# Designing a minibinder against a cytokinin riboside phosphoribohydrolase

The binder covers the exposed edge of a β-strand, along with neighbouring helices and loops, on cytokinin riboside 5'-monophosphate phosphoribohydrolase from Gammaproteobacteria. All structures and binding effects here are computed, not measured.

Target sequence: MKNLCIFCGAQRGNNPDFESTLLALAQILIAREITVVYGGGSVGLMGILADYIVQNNGRIIGVIPESLADRELLHHNLTECHIVGSMHLRKQKMHELSDAFVLAPGGFGSIEEFFEALTWTQLGLHEKPCGILDINGYYKHLLLFLEDALETGFLSHQDHRRVLVSSNPEALMSMMEAH

Starting binder, 72 residues: DDDDDEALLASLALLLRLLRVALRYIQKGKKKKKKKPKRPMRFVLEWESPSASSDDGGETRRLTLVFDLPPN

This is the structural model for those sequences.
Amino acid sequence: MKNLCIFCGAQRGNNPDFESTLLALAQILIAREITVVYGGGSVGLMGILADYIVQNNGRIIGVIPESLADRELLHHNLTECHIVGSMHLRKQKMHELSDAFVLAPGGFGSIEEFFEALTWTQLGLHEKPCGILDINGYYKHLLLFLEDALETGFLSHQDHRRVLVSSNPEALMSMMEAH
Amino acid sequence: DDDDDEALLASLALLLRLLRVALRYIQKGKKKKKKKPKRPMRFVLEWESPSASSDDGGETRRLTLVFDLPPN
């Protein structure tokens, strides 16, 4: 694994564990020389993640659409800054750059982007691991919904097993590297 | 022919917008000047342009411009 995409919120959330656990993951990635791919934002958990990686001499690639760059501050000192002409290209480029995907705490955009990556795996377009870093049970109800979808027949057992889950960053990375 | 010119102008306009974003980002980084990057920072600009020779089916060309900002 060389490049890991992290989807996380443009807000910080209301629990300091969101930041501290996300940065524990980032520390592991820096130590293993894994490049982070992210949405290019400079605020919320995205900004905290990018600040930490830059300050600790890690590698990070941001991908931001032109339409959002005028409205949001881009993070400076990234390893690479990809500025793309559309949201479609942003999603496509993040997938092309990444060997694996992690969902950390976030809202609609983070969840949507992760499930798009997961759908590509389901359709057999790639075999890249997809994991959820479930900090303090933030995704408890999402995970219960996925169990319901399995039980009611909307997900196969194979589909359900594609979603790797841990609250512990080291454990999640071990599961994703073994996948 | 007039459609070819419109497609070219639209593609150029988008490239110029992407370049303006990159230049604004570079300019803000220089003003902060407290720390320099350890290695060159790479900019990758990417956009789609309609094919001038294509009628239907809407194949687009994916265009890319790459340049490096030196560490100094």
């Amino acid at each position: 694994m060389k490049n890991l995409c992290i989807f996380c919120g443009a807000q910080r959330g209301n629990n300091p564990d969101f930041e501290s656990t996300l940065l524990a993951l980032a520390q592991i990635l820096i130590a293993r020389e894994i490049t982070v791919v992210y949405g290019g934002g400079s605020v919320g958990l995205m900004g905290i993640l990018a600040d930490y990686i830059v300050q600790n001499n890690g590698r990070i690639i941001g991908v931001i659409p032109e339409s959002l760059a005028d409205r949001e501050l881009l993070h400076h000192n990234l390893t690479e800054c990809h500025i793309v002409g559309s949201m479609h290209l942003r999603k496509q480029k993040m997938h092309e750059l990444s060997d694996a995907f992690v969902l950390a705490p976030g809202g609609f955009g983070s969840i949507e982007e992760f499930f798009e990556a997961l759908t590509w795996t389901q359709l057999g377009l790639h075999e890249k691991p997809c994991g959820i870093l479930d900090i303090n049970g933030y995704y408890k109800h999402l995970l219960l919904f996925l169990e319901d979808a399995l039980e009611t027949g909307f997900l196969s057992h194979q589909d359900h097993r594609r979603v790797l889950v841990s609250s512990n960053p080291e454990a999640l990375m071990s599961m994703m590297e073994a996948h | 022919d007039d459609d070819d010119d419109e497609a070219l102008l639209a593609s150029l306009a988008l490239l110029l917008r992407l370049l303006r974003v990159a230049l604004r980002y570079i300019q803000k980084g220089k003003k902060k000047k407290k720390k320099k990057p350890k290695r060159p920072m790479r900019f990758v600009l990417e956009w789609e342009s309609p094919s001038a020779s294509s009628d239907d089916g809407g194949e687009t060309r994916r265009l890319t411009l790459v340049f490096d900002l030196p560490p100094n």

At the start, the binder's first strand pairs with target residues T79 to G85, while its helix lies across the target's E66, A69, D70 and L74 to H76. Each candidate modifies the baseline, the best design so far. Substitutions always refer to the binder.

## The paired strands and their flanks

Q: What happens when R17N, P37M, R42H and E46K are combined?

A: Predicted affinity is far lower, with no reliable bound structure. In the baseline, binder R17 forms a salt bridge with target E66, and binder E46 with target K93. Asparagine removes one charge and lysine reverses the other, a plausible cause, although the changes to loop P37 and strand R42 may also matter.

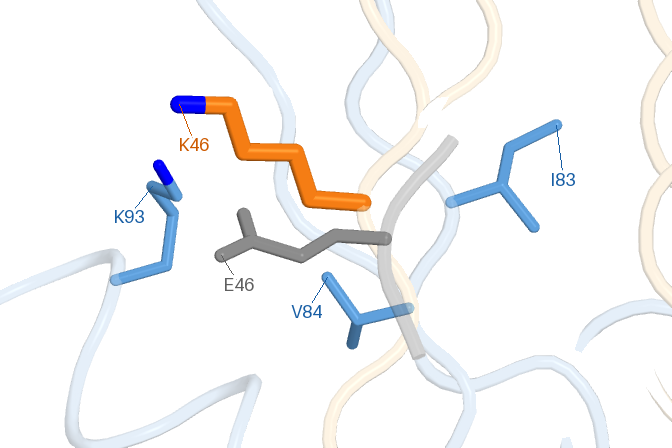
E46K near target I83, V84 and K93, with the variant laid onto the earlier pose (old side chain gray, new orange, target residues blue). Each close-up shows one of several predicted models, with close polar atoms joined by dashes; the text counts only contacts that most of the models share.

Q: How do R39E, M41V, R42K and V44T fare?

A: They are expected to hurt badly, and the binder cannot be placed with confidence. Originally, its R42 and V44 make backbone hydrogen bonds with target T79, C81 and I83, and their side chains meet target E80 and H82. Binder M41 and R39 touch target L78 and R59. Even relieving the like charges of those two arginines does not rescue the set.

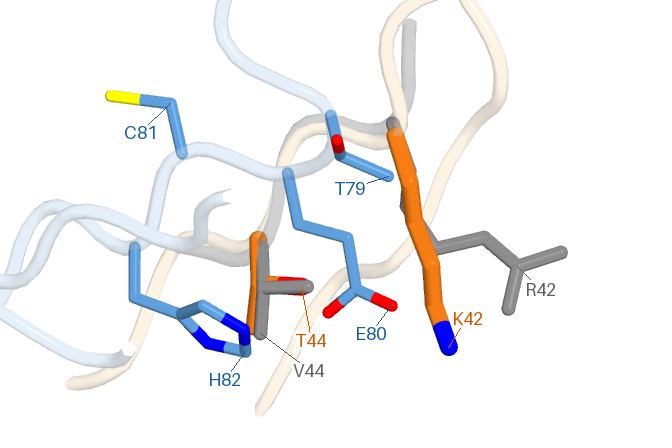
R42K and V44T beside target T79, E80, C81 and H82.

Q: What about M41I with F43A?

A: Predicted binding is greatly reduced, leaving no dependable pose. These strand residues previously rest against target L78 and C81. Alanine removes an entire aromatic ring, probably leaving a gap, but its effect is not separated from that of M41I.

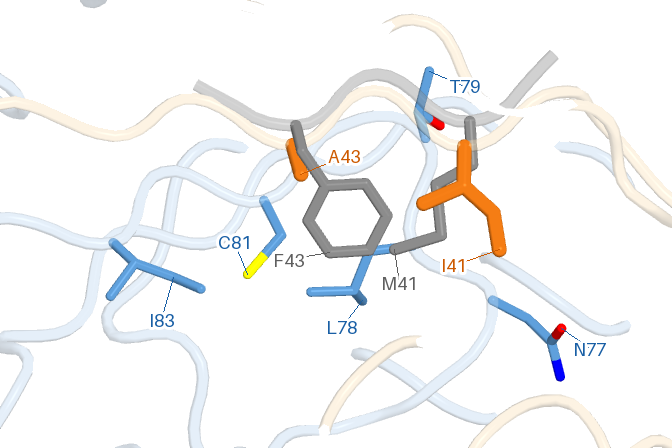
M41I and F43A with target N77, L78, T79, C81 and I83.

Q: What follows from V21I, F43Y, V44Y and R62P?

A: Predicted affinity is lower. The tyrosines keep the strands paired and add contacts with target I83 and E80. However, P62 loses arginine's salt bridge to target E96, and proline suits strands poorly. In the binder's helix, I21 trades target I83 for E66 and D70, while Y25 lets go of target H75 and N77. Any of these losses could outweigh the gains.

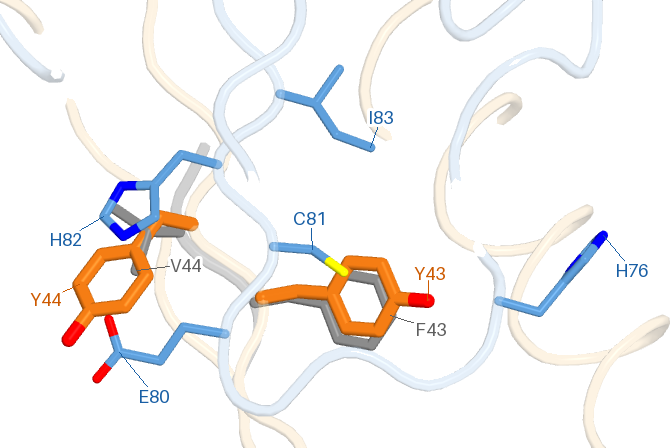
V44Y and F43Y near target H76, E80, C81, H82 and I83.

Q: And R17T together with V44L?

A: This pair is expected to hurt. L44 preserves the strand's hydrogen bonds and reaches target E80 as well as H82. T17 still touches target E66 but cannot form a salt bridge, which may be the cost.

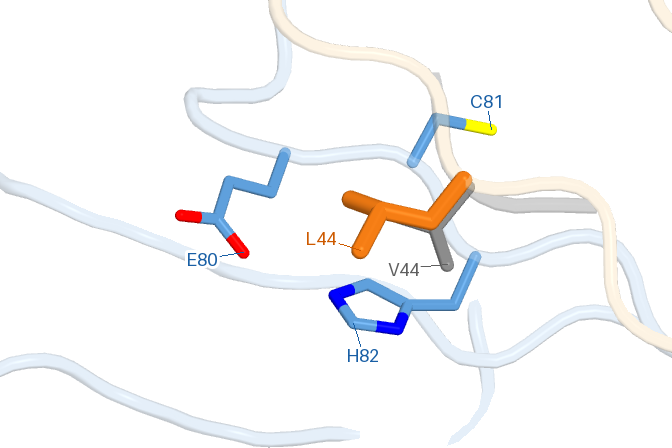
V44L alongside target E80, C81 and H82.

## The helix, loop and strand around the target's histidines

Q: What do Y25L and K36Y do?

A: Predicted affinity is much higher, and both enter the baseline. In the helix, L25 gives up tyrosine's hydrogen bonds to the target backbone but stays against target L74 and H76. In the loop, K36 has no lasting contact, whereas Y36 hydrogen-bonds to target D51 and lies against V54, H75 and N77. Binder P37 also settles onto target V54 and Q55. A ring with a polar tip seems suited to this mixed surface, although the two substitutions share the credit.

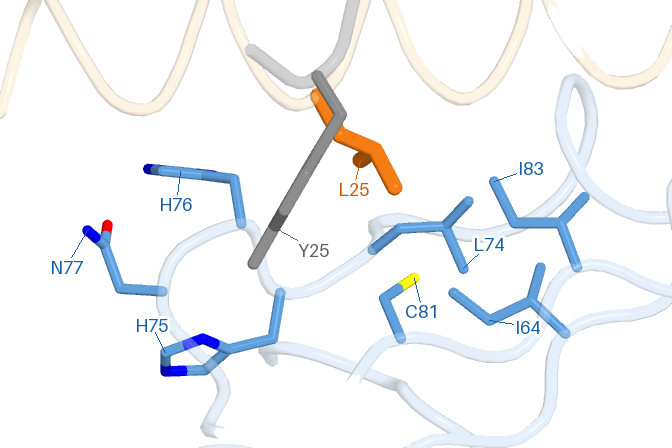
Y25L among target I64, L74, H75, H76, N77, C81 and I83.

Q: How does the new baseline respond to R39I, F43M, L45I and E46R?

A: Predicted binding is sharply reduced, and no trustworthy complex emerges. Binder R39 previously hydrogen-bonds to the backbone of target V54 and G58, while F43 and, faintly, L45 meet target I83. Like E46K, E46R puts a positive charge opposite target K93, so repulsion is a suspect.

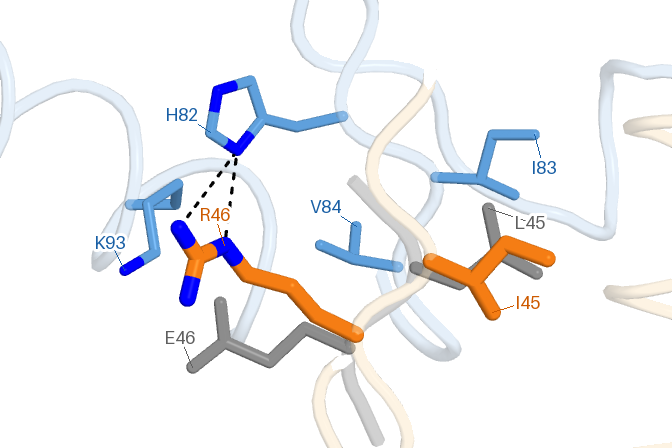
E46R and L45I near target H82, I83, V84 and K93.

Q: What is the effect of V21I with G29S?

A: Predicted affinity is far lower. I21 leaves target A69 and I83 for E66, and S29 loses glycine's faint contact with target H76 and N77. Binder L18 also loses its contacts while W47 gains some. The helix appears to shift, though the contacts do not reveal why.

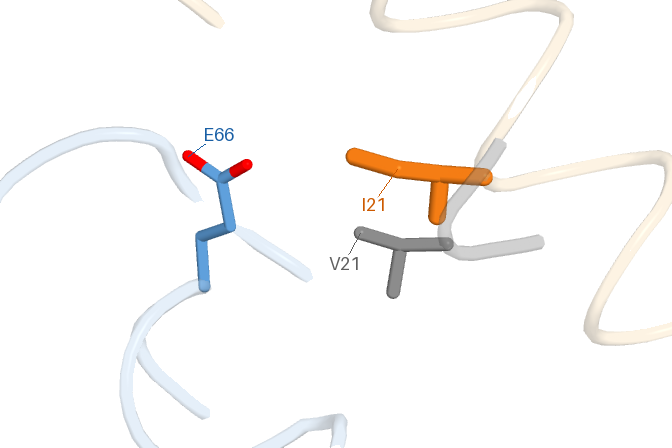
V21I by target E66, with the old binder laid onto the new pose.

Q: Where do L25V and F43Y lead?

A: They are expected to hurt considerably. Y43 touches target C81 and I83 just as phenylalanine does, but V25 loses target L74 and H76 and only grazes I83. Binder L18 loses its contacts too. Valine may be too short to seat the helix, though the added hydroxyl on Y43 could also interfere.

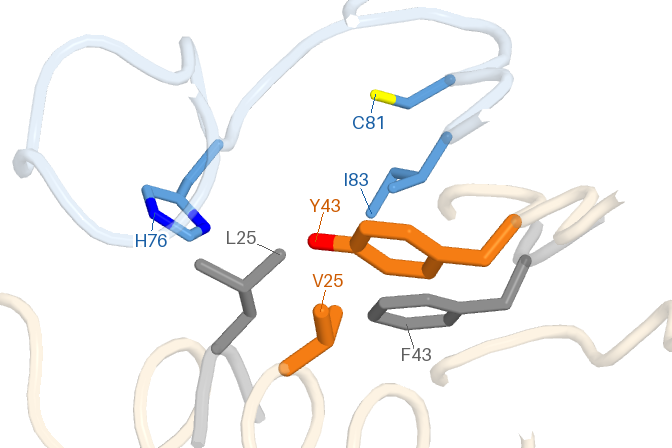
L25V and F43Y near target H76, C81 and I83, with the old binder laid onto the new pose.

Q: How do K28A and M41R compare with the baseline?

A: Predicted binding is essentially unchanged, so neither is kept. A28 still touches target H76. R41 exchanges methionine's packing against target H76 to L78 for hydrogen bonds to the backbone of H76 and L78, suggesting that this strand position accepts a long polar side chain.

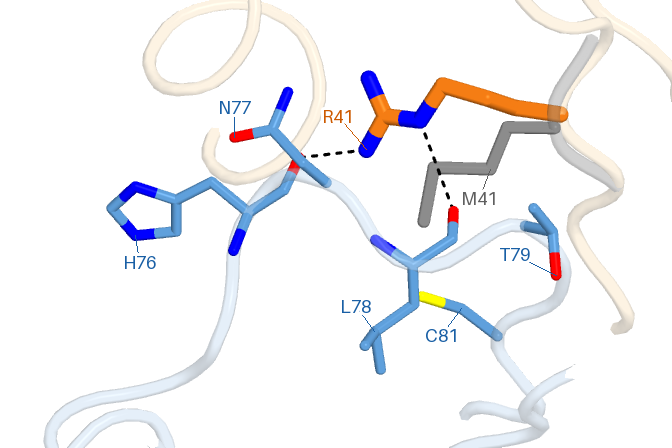
M41R with target H76, N77, L78, T79 and C81.

Q: What comes of pairing V21I with Y36Q?

A: Predicted affinity is lower. I21 retains valine's partners and adds target E66. Q36, however, reaches only target N77, giving up D51, V54 and H75, and binder P37 slips off V54. Losing the broad aromatic surface is the likelier explanation.

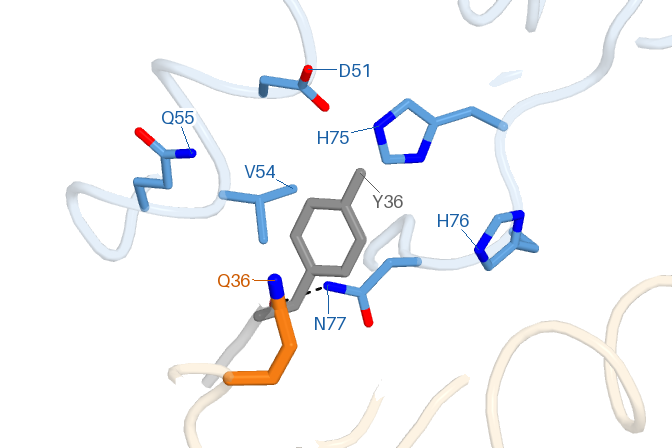
Y36Q near target D51, V54, Q55, H75, H76 and N77.

Q: What results from G29S, K32D, K38P and M41K?

A: Predicted binding is improved, and all four join the baseline. S29 now hydrogen-bonds to target N77 and the backbone of H76, and D32 replaces lysine's simple contact with H76 by a hydrogen bond. K41 retains only target N77, while position 38 has no steady partner before or after. The new polar bonds plausibly help, but G29S also appears in a much poorer candidate, so its value may depend on its neighbours.

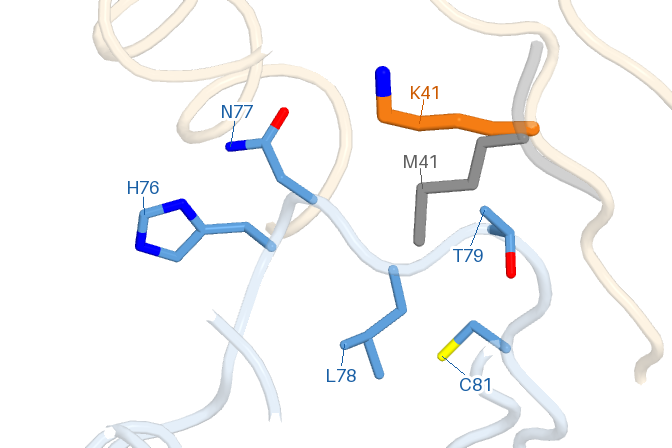
M41K beside target H76, N77, L78, T79 and C81.

## The face of the binder's helix

Q: What if L18R, V21T, L25Q and Y36D are made together?

A: Predicted affinity drops steeply, and the pose becomes uncertain. Binder L18 and V21 previously cover target I83, and L25 meets target L74. Making all three polar probably spoils this hydrophobic face, while D36 replaces the ring with a negative charge near target D51.

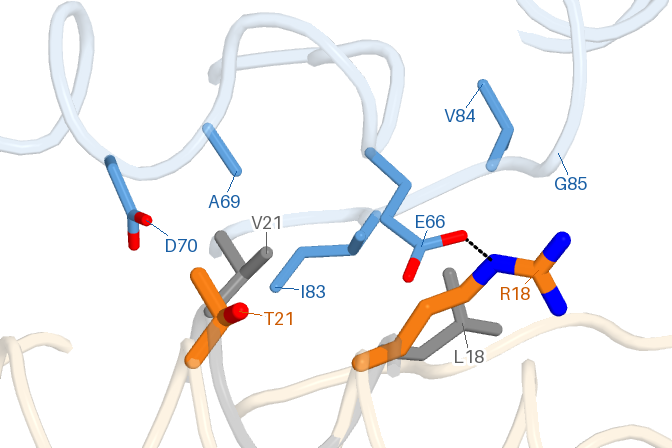
L18R and V21T near target E66, A69, D70, I83, V84 and G85.

Q: How about A13E with K28L?

A: Predicted binding is severely reduced, with no convincing bound arrangement. Binder A13 has no stable target contact, and K28 touches target H76, yet an earlier candidate tolerates alanine there. The contacts do not explain this result.

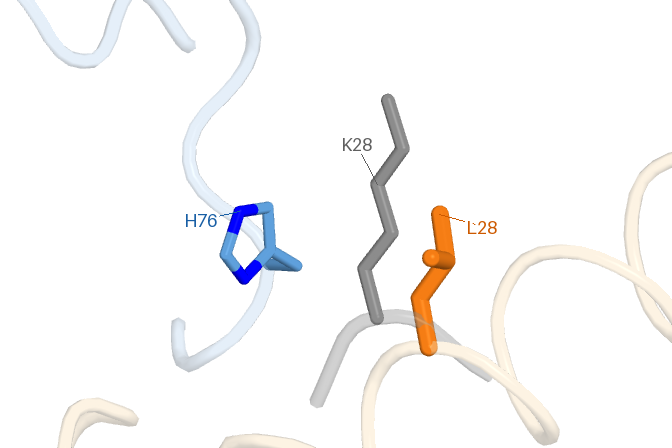
K28L by target H76, with the variant laid onto the earlier pose.

Q: What do V21I and Q27A bring?

A: Predicted binding is about the same, and the baseline stays. I21 keeps target A69 and I83 and adds E66, while position 27 remains out of contact. Isoleucine thus seems tolerable here, and the earlier losses involving it may reflect their other substitutions.

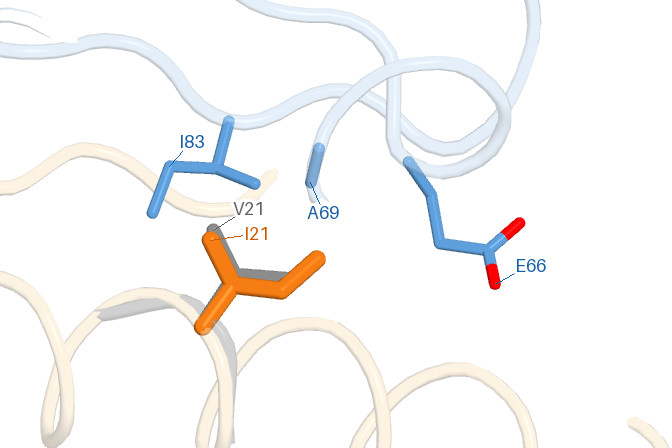
V21I with target E66, A69 and I83.

## What the target wants from a binder

The best design carries Y25L, G29S, K32D, K36Y, K38P and M41K. Its interface is modelled with confidence, and its predicted binding is far better than at the start.

Final binder: DDDDDEALLASLALLLRLLRVALRLIQKSKKDKKKYPPRPKRFVLEWESPSASSDDGGETRRLTLVFDLPPN

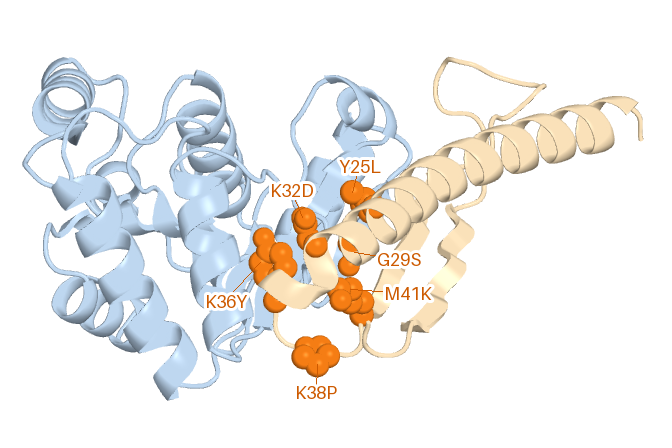
The final complex, with the target pale blue, the binder pale orange and side chains that differ from the start as orange spheres.

The predictions favor a binder strand paired with target T79 to G85 through positions 42, 44 and 46, with phenylalanine at 43 against target C81. They favor a hydrophobic helix face, with leucine at 18 and 25 and valine or isoleucine at 21, covering target A69, L74 and I83.

Around that core, the favored design has tyrosine at 36 spanning target D51, V54 and H75, and small hydrogen-bonding residues at 29 and 32 facing target H76 and N77. Binder R17, R24 and E46 complement target E66, D70 and K93, respectively, while position 41 accepts methionine, lysine or arginine.

The predictions argue against a positive charge at 46, a polar helix face, losing the charge at 17, and shrinking positions 25, 36 or 43. Because every candidate combines substitutions, each of these preferences remains an inference.